# Side-chain swaps in a minibinder against Variovorax chorismate mutase

The binder covered a largely helical surface of chorismate mutase from Variovorax, where nonpolar patches and a methionine-bearing loop lay among charged side chains. All structures and binding outcomes described here came from computation, and none was measured.

Target sequence: MNSEQPRPSGRQQDKANDATSAPQSGGTALAGSSDEAQQILQSLRDELDGLDRTLLETVRQRLDCCCRIGLHKRDHAIPMMQPHRIGVVQARAAAFAAQHRMSPTFLRALYELIIAETCRLEDEIIGTPPTLA

Starting binder, 94 residues: SEEEAEEIRKLVNAATSELKFLNMKVWMLKEENKDLSEEKKKEAEELIEEAEELLEEVHDIRRRPDASFEERLDYYRKALSWIERAKKFLEENQ

Predicted structure:
Amino acid sequence: MNSEQPRPSGRQQDKANDATSAPQSGGTALAGSSDEAQQILQSLRDELDGLDRTLLETVRQRLDCCCRIGLHKRDHAIPMMQPHRIGVVQARAAAFAAQHRMSPTFLRALYELIIAETCRLEDEIIGTPPTLA
Amino acid sequence: SEEEAEEIRKLVNAATSELKFLNMKVWMLKEENKDLSEEKKKEAEELIEEAEELLEEVHDIRRRPDASFEERLDYYRKALSWIERAKKFLEENQ
């Protein structure tokens, strides 16, 4: 047996050095739980990998959106500066940090990196004539 | 020459990118540092106004394909001067 075949729980059963103890406590369940714990860990890692893909794709889309806004302003003689918009993103990040118990210093630094790359890419695109690109 | 035209465009683009980023940082410092003296607040406001003027200047240059090399170089030199002053202001008032 024993453990009887295993049995209907998804724990398929390895004994962590100790095969003799009664399994009602955490002992044998921990051996089966060790397999379940590894499956749960893998599931969490898969979730994290998915979140990382979404994060990267969202940053890419944000860069693209900002570049399209800049091209629109160039093509239609809309002023580049809109002073009341300066800092809106950072203010939102600070509010979000407060609401979710995240470090506001971290979110400020994150957005500074994103904005720096946005400025670099945006002006490279806007400053390159379409016929020369 | 065509090589000179491409080089000045790249220089203008890089300077404008840095100018935009630093202008945001000057604005944030002005708004968030409530201990800035009135003189330092005025300095920040002047930097911001100058950056806005430079950004409209390059915006106009980018929409005129016949803008001369000298116009682009003149903008570039002004942008670099502004960048140096903005960096000094930020360093002194972090």

The binder's first helix ran along target residues Arg108 to Pro129 and also reached Ile86 and Gln90. Its second helix covered target Lys73, Arg74 and the loop from Ala77 to Met81, and met the first at target Asp123. Each candidate carried one swap in the parent, the best binder up to that point.

## 1. Threonine 16 to phenylalanine

Binder Thr16, in the first helix, rested against target Asp123. The swap was predicted to be severely damaging. No reliable binding arrangement emerged, possibly because the ring was too bulky to fit beside the aspartate.

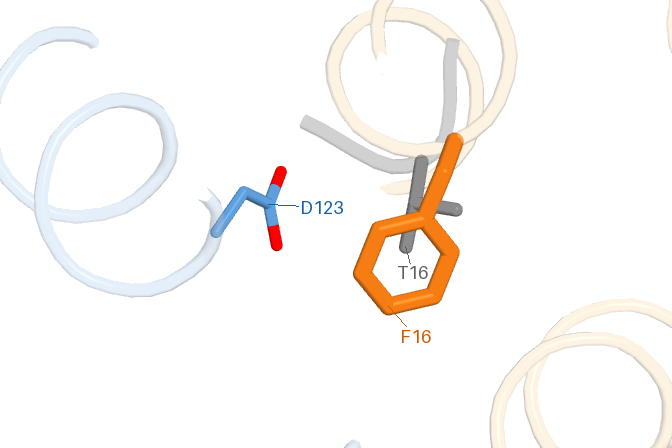
Threonine 16 to phenylalanine near target Asp123, with the old side chain gray, the new one orange and target residues blue. Only one of the repeated predictions is pictured each time, with dashes for its possible hydrogen bonds; the text follows the consensus of the predictions, so the two can differ.

## 2. Methionine 28 to glutamine

Farther along that helix, Met28 lay against target Gln90 and Arg108. Glutamine was predicted to be damaging. It only grazed those residues, Ile86 and Glu112, while binder Trp27 lost target Ile86. A polar amide probably packed less well here than methionine.

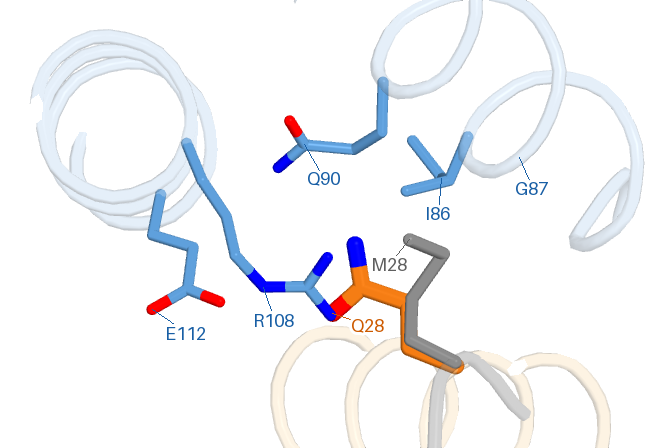
Methionine 28 to glutamine, with target Ile86, Gln90, Arg108 and Glu112.

## 3. Lysine 25 to tryptophan

Lys25 of the first helix made only glancing contact with target Glu112. Tryptophan was predicted to be highly damaging. The complex could not be modelled reliably, leaving added bulk and lost positive charge as possible causes.

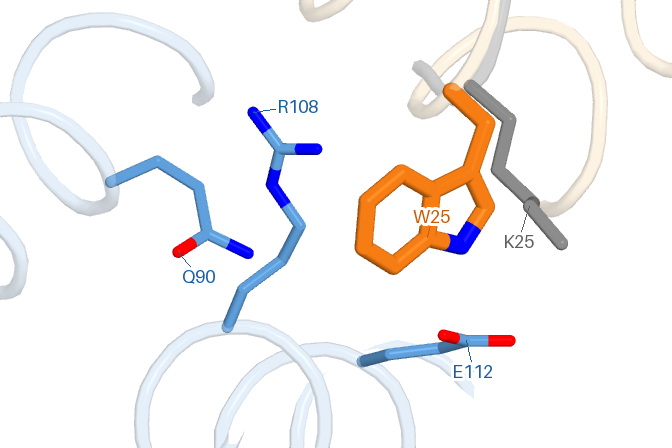
Lysine 25 to tryptophan, with target Gln90, Arg108 and Glu112.

## 4. Lysine 20 to alanine

Binder Lys20, in the first helix, leaned on target Cys119 and formed salt bridges with Glu122 and Asp123. Shortening it was predicted to be severely damaging. The candidate found no dependable placement, plausibly because alanine could not pair with either acid.

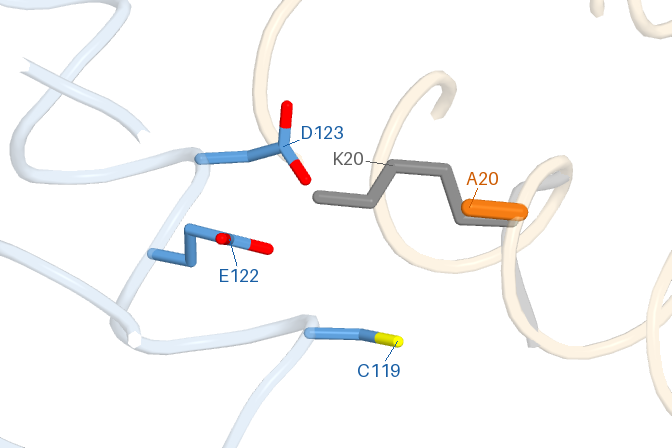
Lysine 20 to alanine, overlaid on the parent's pose, with target Cys119, Glu122 and Asp123.

## 5. Phenylalanine 21 to arginine

The ring of Phe21, in the first helix, covered target Glu112, Ile115 and Ala116. This swap was predicted to be strongly damaging. Arginine kept only Ala116 and formed no salt bridge with Glu112, suggesting that the patch suited a nonpolar ring better than a flexible, charged chain.

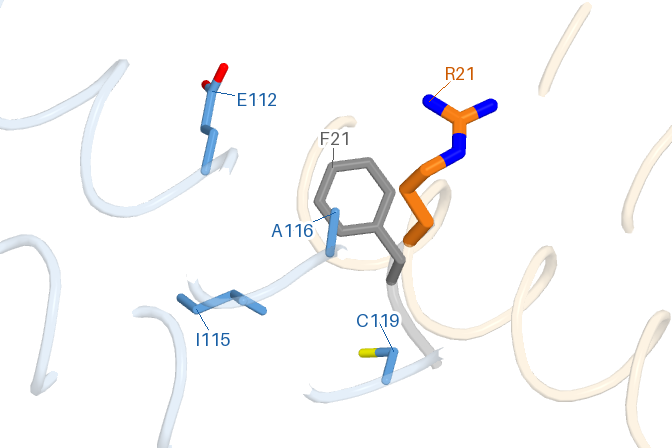
Phenylalanine 21 to arginine, with target Glu112, Ile115 and Ala116.

## 6. Methionine 24 to lysine

One turn along, binder Met24 touched target Ile115. Lysine was predicted to be highly damaging. It touched target Ile86 instead, and binder Glu56 lost its hold on the target loop. Placing a charge among isoleucines was probably costly and may have shifted the binder.

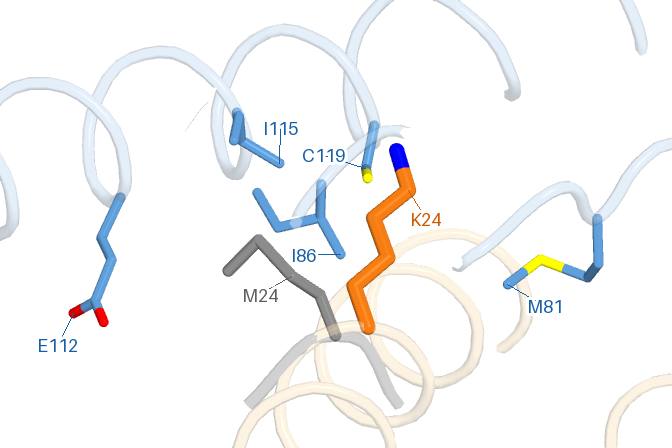
Methionine 24 to lysine, with target Met81, Ile86 and Ile115.

## 7. Glutamate 32 to phenylalanine

Near the end of the first helix, Glu32 formed a salt bridge with target Arg108. The swap was predicted to be strongly damaging. Phenylalanine made no lasting target contact, so the charge pair was apparently lost without compensation.

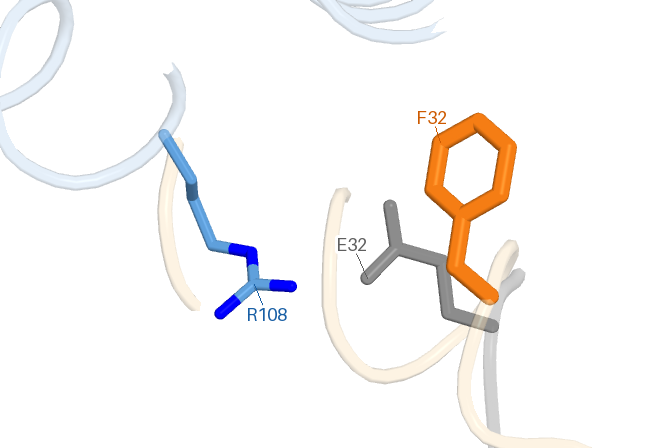
Glutamate 32 to phenylalanine, with target Arg108.

## 8. Arginine 63 to lysine

In the second helix, Arg63 lay against target Arg74 and Ala77 and hydrogen-bonded to the Arg74 backbone. Lysine was predicted to be damaging. It held no steady contact, and binder Glu56 and His59 lost their hydrogen bonds to the target loop, although contacts appeared elsewhere. Positive charge alone seemed insufficient.

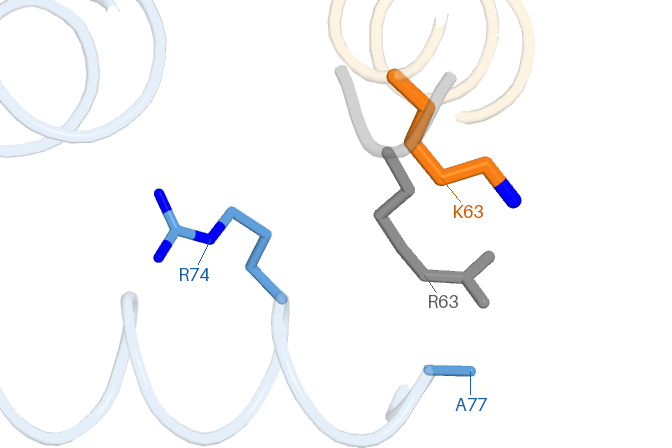
Arginine 63 to lysine, with target Arg74 and Ala77.

## 9. Lysine 20 to valine

Binder Lys20 paired with target Glu122 and Asp123 and touched Cys119. Valine was predicted to be severely damaging. As with alanine, no trustworthy complex resulted, which suggested that nonpolar bulk could not replace lysine's reach and charge.

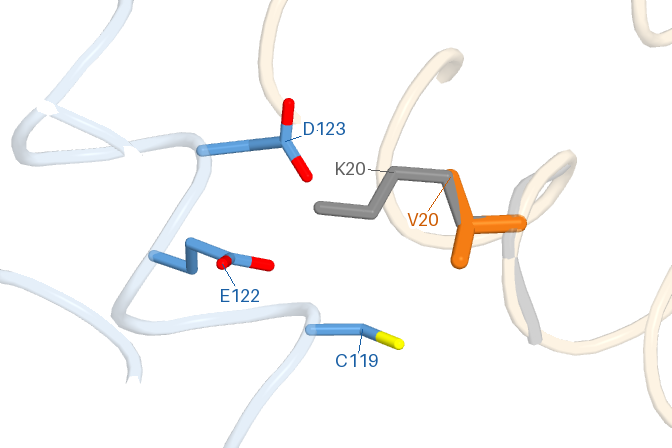
Lysine 20 to valine, overlaid on the parent's pose, with target Cys119, Glu122 and Asp123.

## 10. Asparagine 13 to leucine

Asn13, in the first helix, sat against target Asp123 and Gly127. The swap was predicted to be highly damaging. The binder's placement became uncertain, perhaps because leucine suited the aspartate's polar surroundings less well than an amide did.

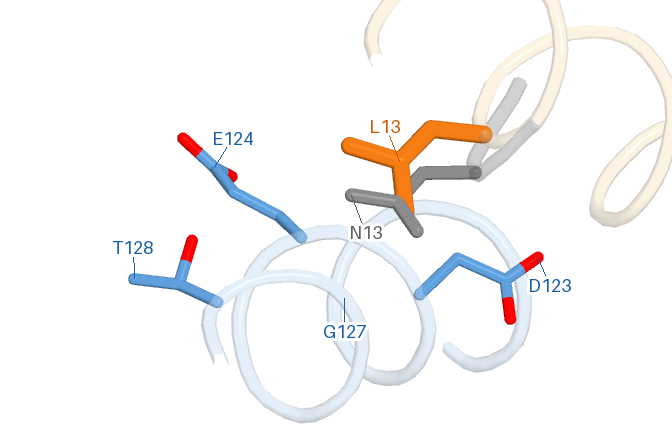
Asparagine 13 to leucine, with target Asp123, Glu124, Gly127 and Thr128.

## 11. Leucine 55 to alanine

Leu55, in the second helix, rested on target Met81. Alanine was predicted to be advantageous, and this candidate became the parent. Ala55 touched both target Met80 and Met81, and binder Lys20 also reached Met81. The smaller side chain probably let the loop settle closer to the binder.

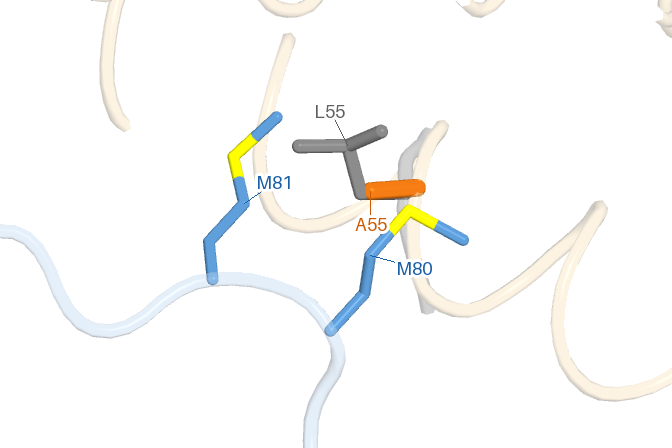
Leucine 55 to alanine, with target Met80 and Met81.

## 12. Glutamate 52 to leucine

In the new parent, Glu52 of the second helix merely brushed target Met81 and Pro83. Leucine was predicted to be advantageous and was carried forward with Ala55. It packed against both target residues, likely because a hydrocarbon side chain matched methionine and proline better than a carboxylate did.

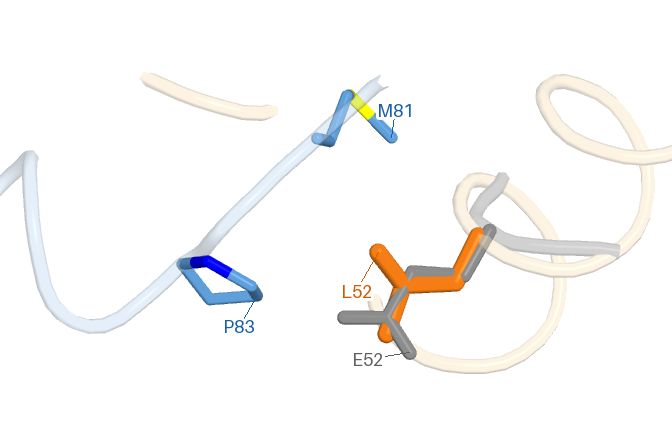
Glutamate 52 to leucine, with target Met81 and Pro83.

## 13. Arginine 63 to tyrosine

Binder Arg63 still lay against target Arg74 and Ala77. Tyrosine was predicted to be strongly damaging. It only skimmed Arg74, while binder Glu56 lost its loop contacts and binder Lys25 lost a salt bridge that it made with target Glu112 in this parent. The rigid ring apparently could not follow arginine's path.

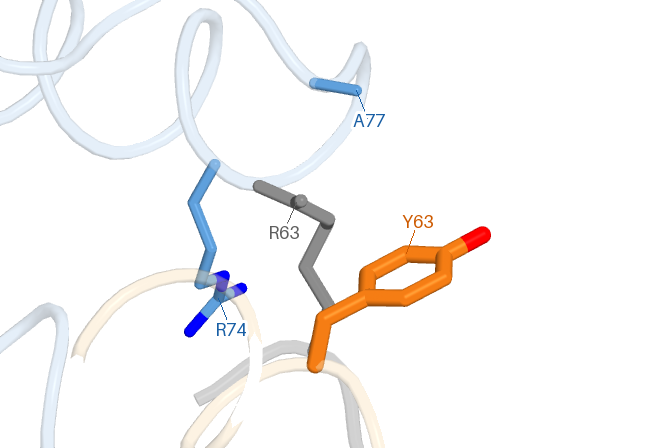
Arginine 63 to tyrosine, with target Arg74 and Ala77.

## 14. Glutamate 56 to serine

Glu56, in the second helix, touched target Pro79 and hydrogen-bonded to the Met80 backbone. The swap was predicted to be damaging. Serine kept no stable target contact, and binder Ala55 parted from Met80. The new side chain was probably too short to reach the loop.

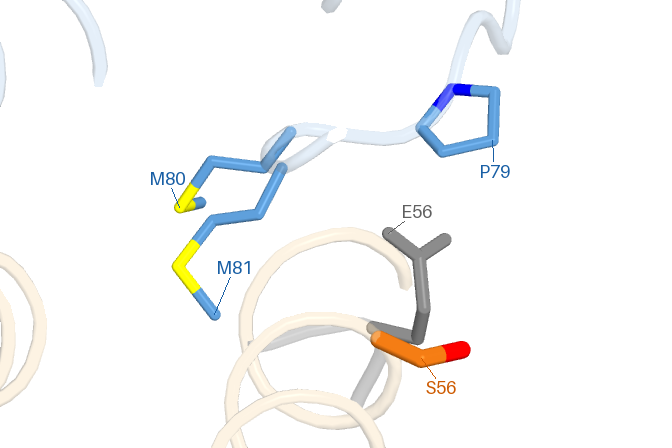
Glutamate 56 to serine, with target Pro79, Met80 and Met81.

## 15. Glutamate 56 to leucine

This candidate also replaced binder Glu56, the partner of target Pro79 and the Met80 backbone. Leucine was predicted to be severely damaging. It made no persistent contact, and binder Leu52 and Ala55 lost target Pro83 and Met80, respectively. Together with serine, this suggested a need for both length and a hydrogen-bond acceptor.

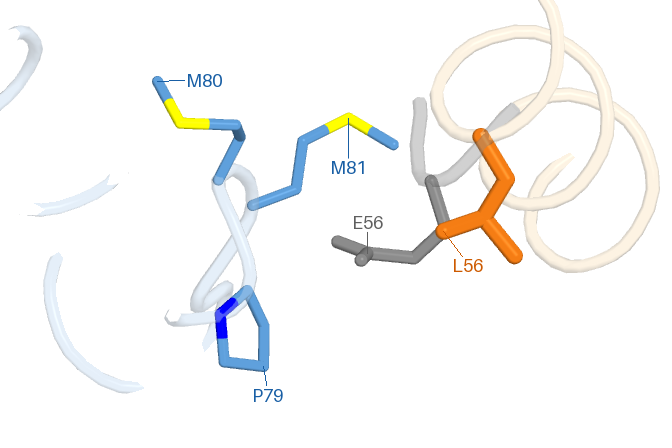
Glutamate 56 to leucine, with target Pro79, Met80 and Met81.

## 16. Arginine 63 to lysine

Binder Arg63, resting on target Arg74 and Ala77, was again swapped for lysine, now alongside Leu52 and Ala55. The change was predicted to be highly damaging. Lysine again found no steady partner, and binder His59 lost its hydrogen bond to the target Lys73 backbone. Arginine's longer reach and flat guanidinium group may have helped seat this helix.

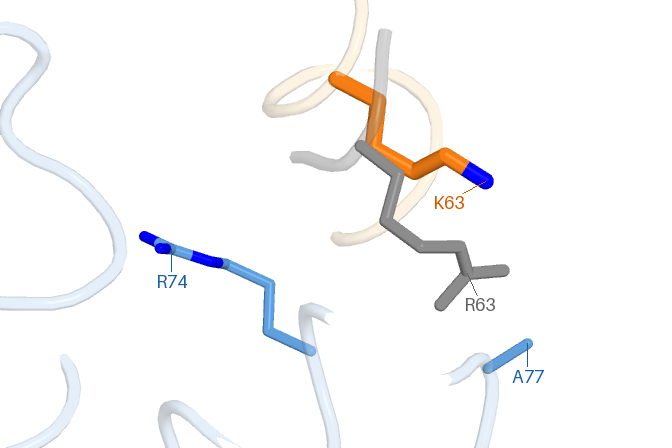
Arginine 63 to lysine, beside target Arg74 and Ala77.

## 17. Arginine 62 to lysine

From the second helix, Arg62 formed a salt bridge with target Asp123 and packed against it, Ile126 and Gly127. Lysine was predicted to be strongly damaging. It kept the bridge and Gly127 but lost Ile126, and binder Arg9 and Asn13 lost nearby contacts. Arginine's shape therefore seemed to matter in addition to its charge.

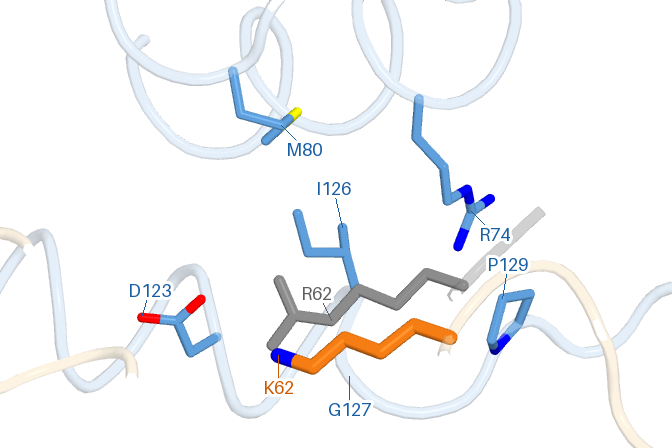
Arginine 62 to lysine, with target Asp123, Ile126, Gly127 and Pro129.

## 18. Histidine 59 to valine

His59, in the second helix, hydrogen-bonded to the backbones of target Lys73 and Ile78 and touched Arg74, Pro79 and Met80. Valine was predicted to be damaging. It scarcely reached Met80, and binder Glu56 lost its loop contacts. The likely cause was a shorter side chain unable to form hydrogen bonds.

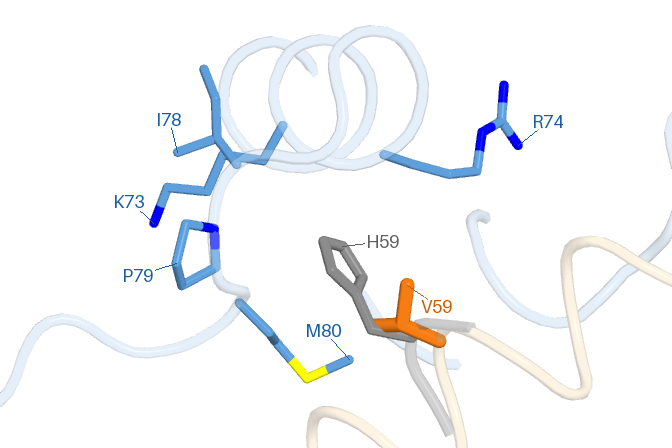
Histidine 59 to valine, with target Lys73, Arg74, Ile78, Pro79 and Met80.

## The best design and what the predictions favored

Candidate 12, combining leucine 55 to alanine with glutamate 52 to leucine, was the best design. It was predicted to be far better than the starting binder, and its interface was modelled with confidence.

Final sequence: SEEEAEEIRKLVNAATSELKFLNMKVWMLKEENKDLSEEKKKEAEELIEEALELAEEVHDIRRRPDASFEERLDYYRKALSWIERAKKFLEENQ

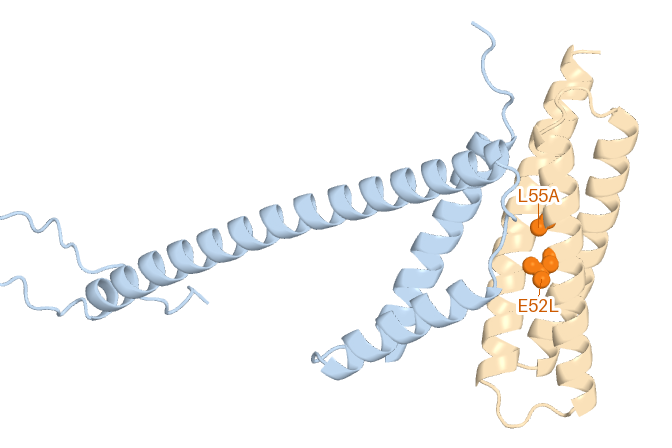
The final complex, with the target pale blue, the binder pale orange and the changed side chains, Leu52 and Ala55, as orange spheres.

Around target Glu122 and Asp123, the predictions favored long, positive binder side chains, Lys20 and Arg62, flanked by small, polar Asn13 and Thr16. Near target Ile86, Ile115 and Ala116, they favored nonpolar Phe21, Met24 and Met28 on the binder. Beside this patch, binder Lys25 and Glu32 supplied opposite charges to target Glu112 and Arg108.

Along the target stretch from Lys73 to Pro83, the preferred chemistry depended on what each position faced. Backbone groups were best met by hydrogen bonds from binder Glu56 and His59, with Arg63 packed alongside. The target's methionines and Pro83 were best met by nonpolar binder residues of fitting size, alanine at 55 and leucine at 52.

The predictions disfavored removing salt bridges or backbone hydrogen bonds, putting polar groups on the nonpolar patch, and introducing aromatic rings at binder positions 16, 25, 32 or 63. They also argued against treating lysine as a substitute for arginine at 62 or 63.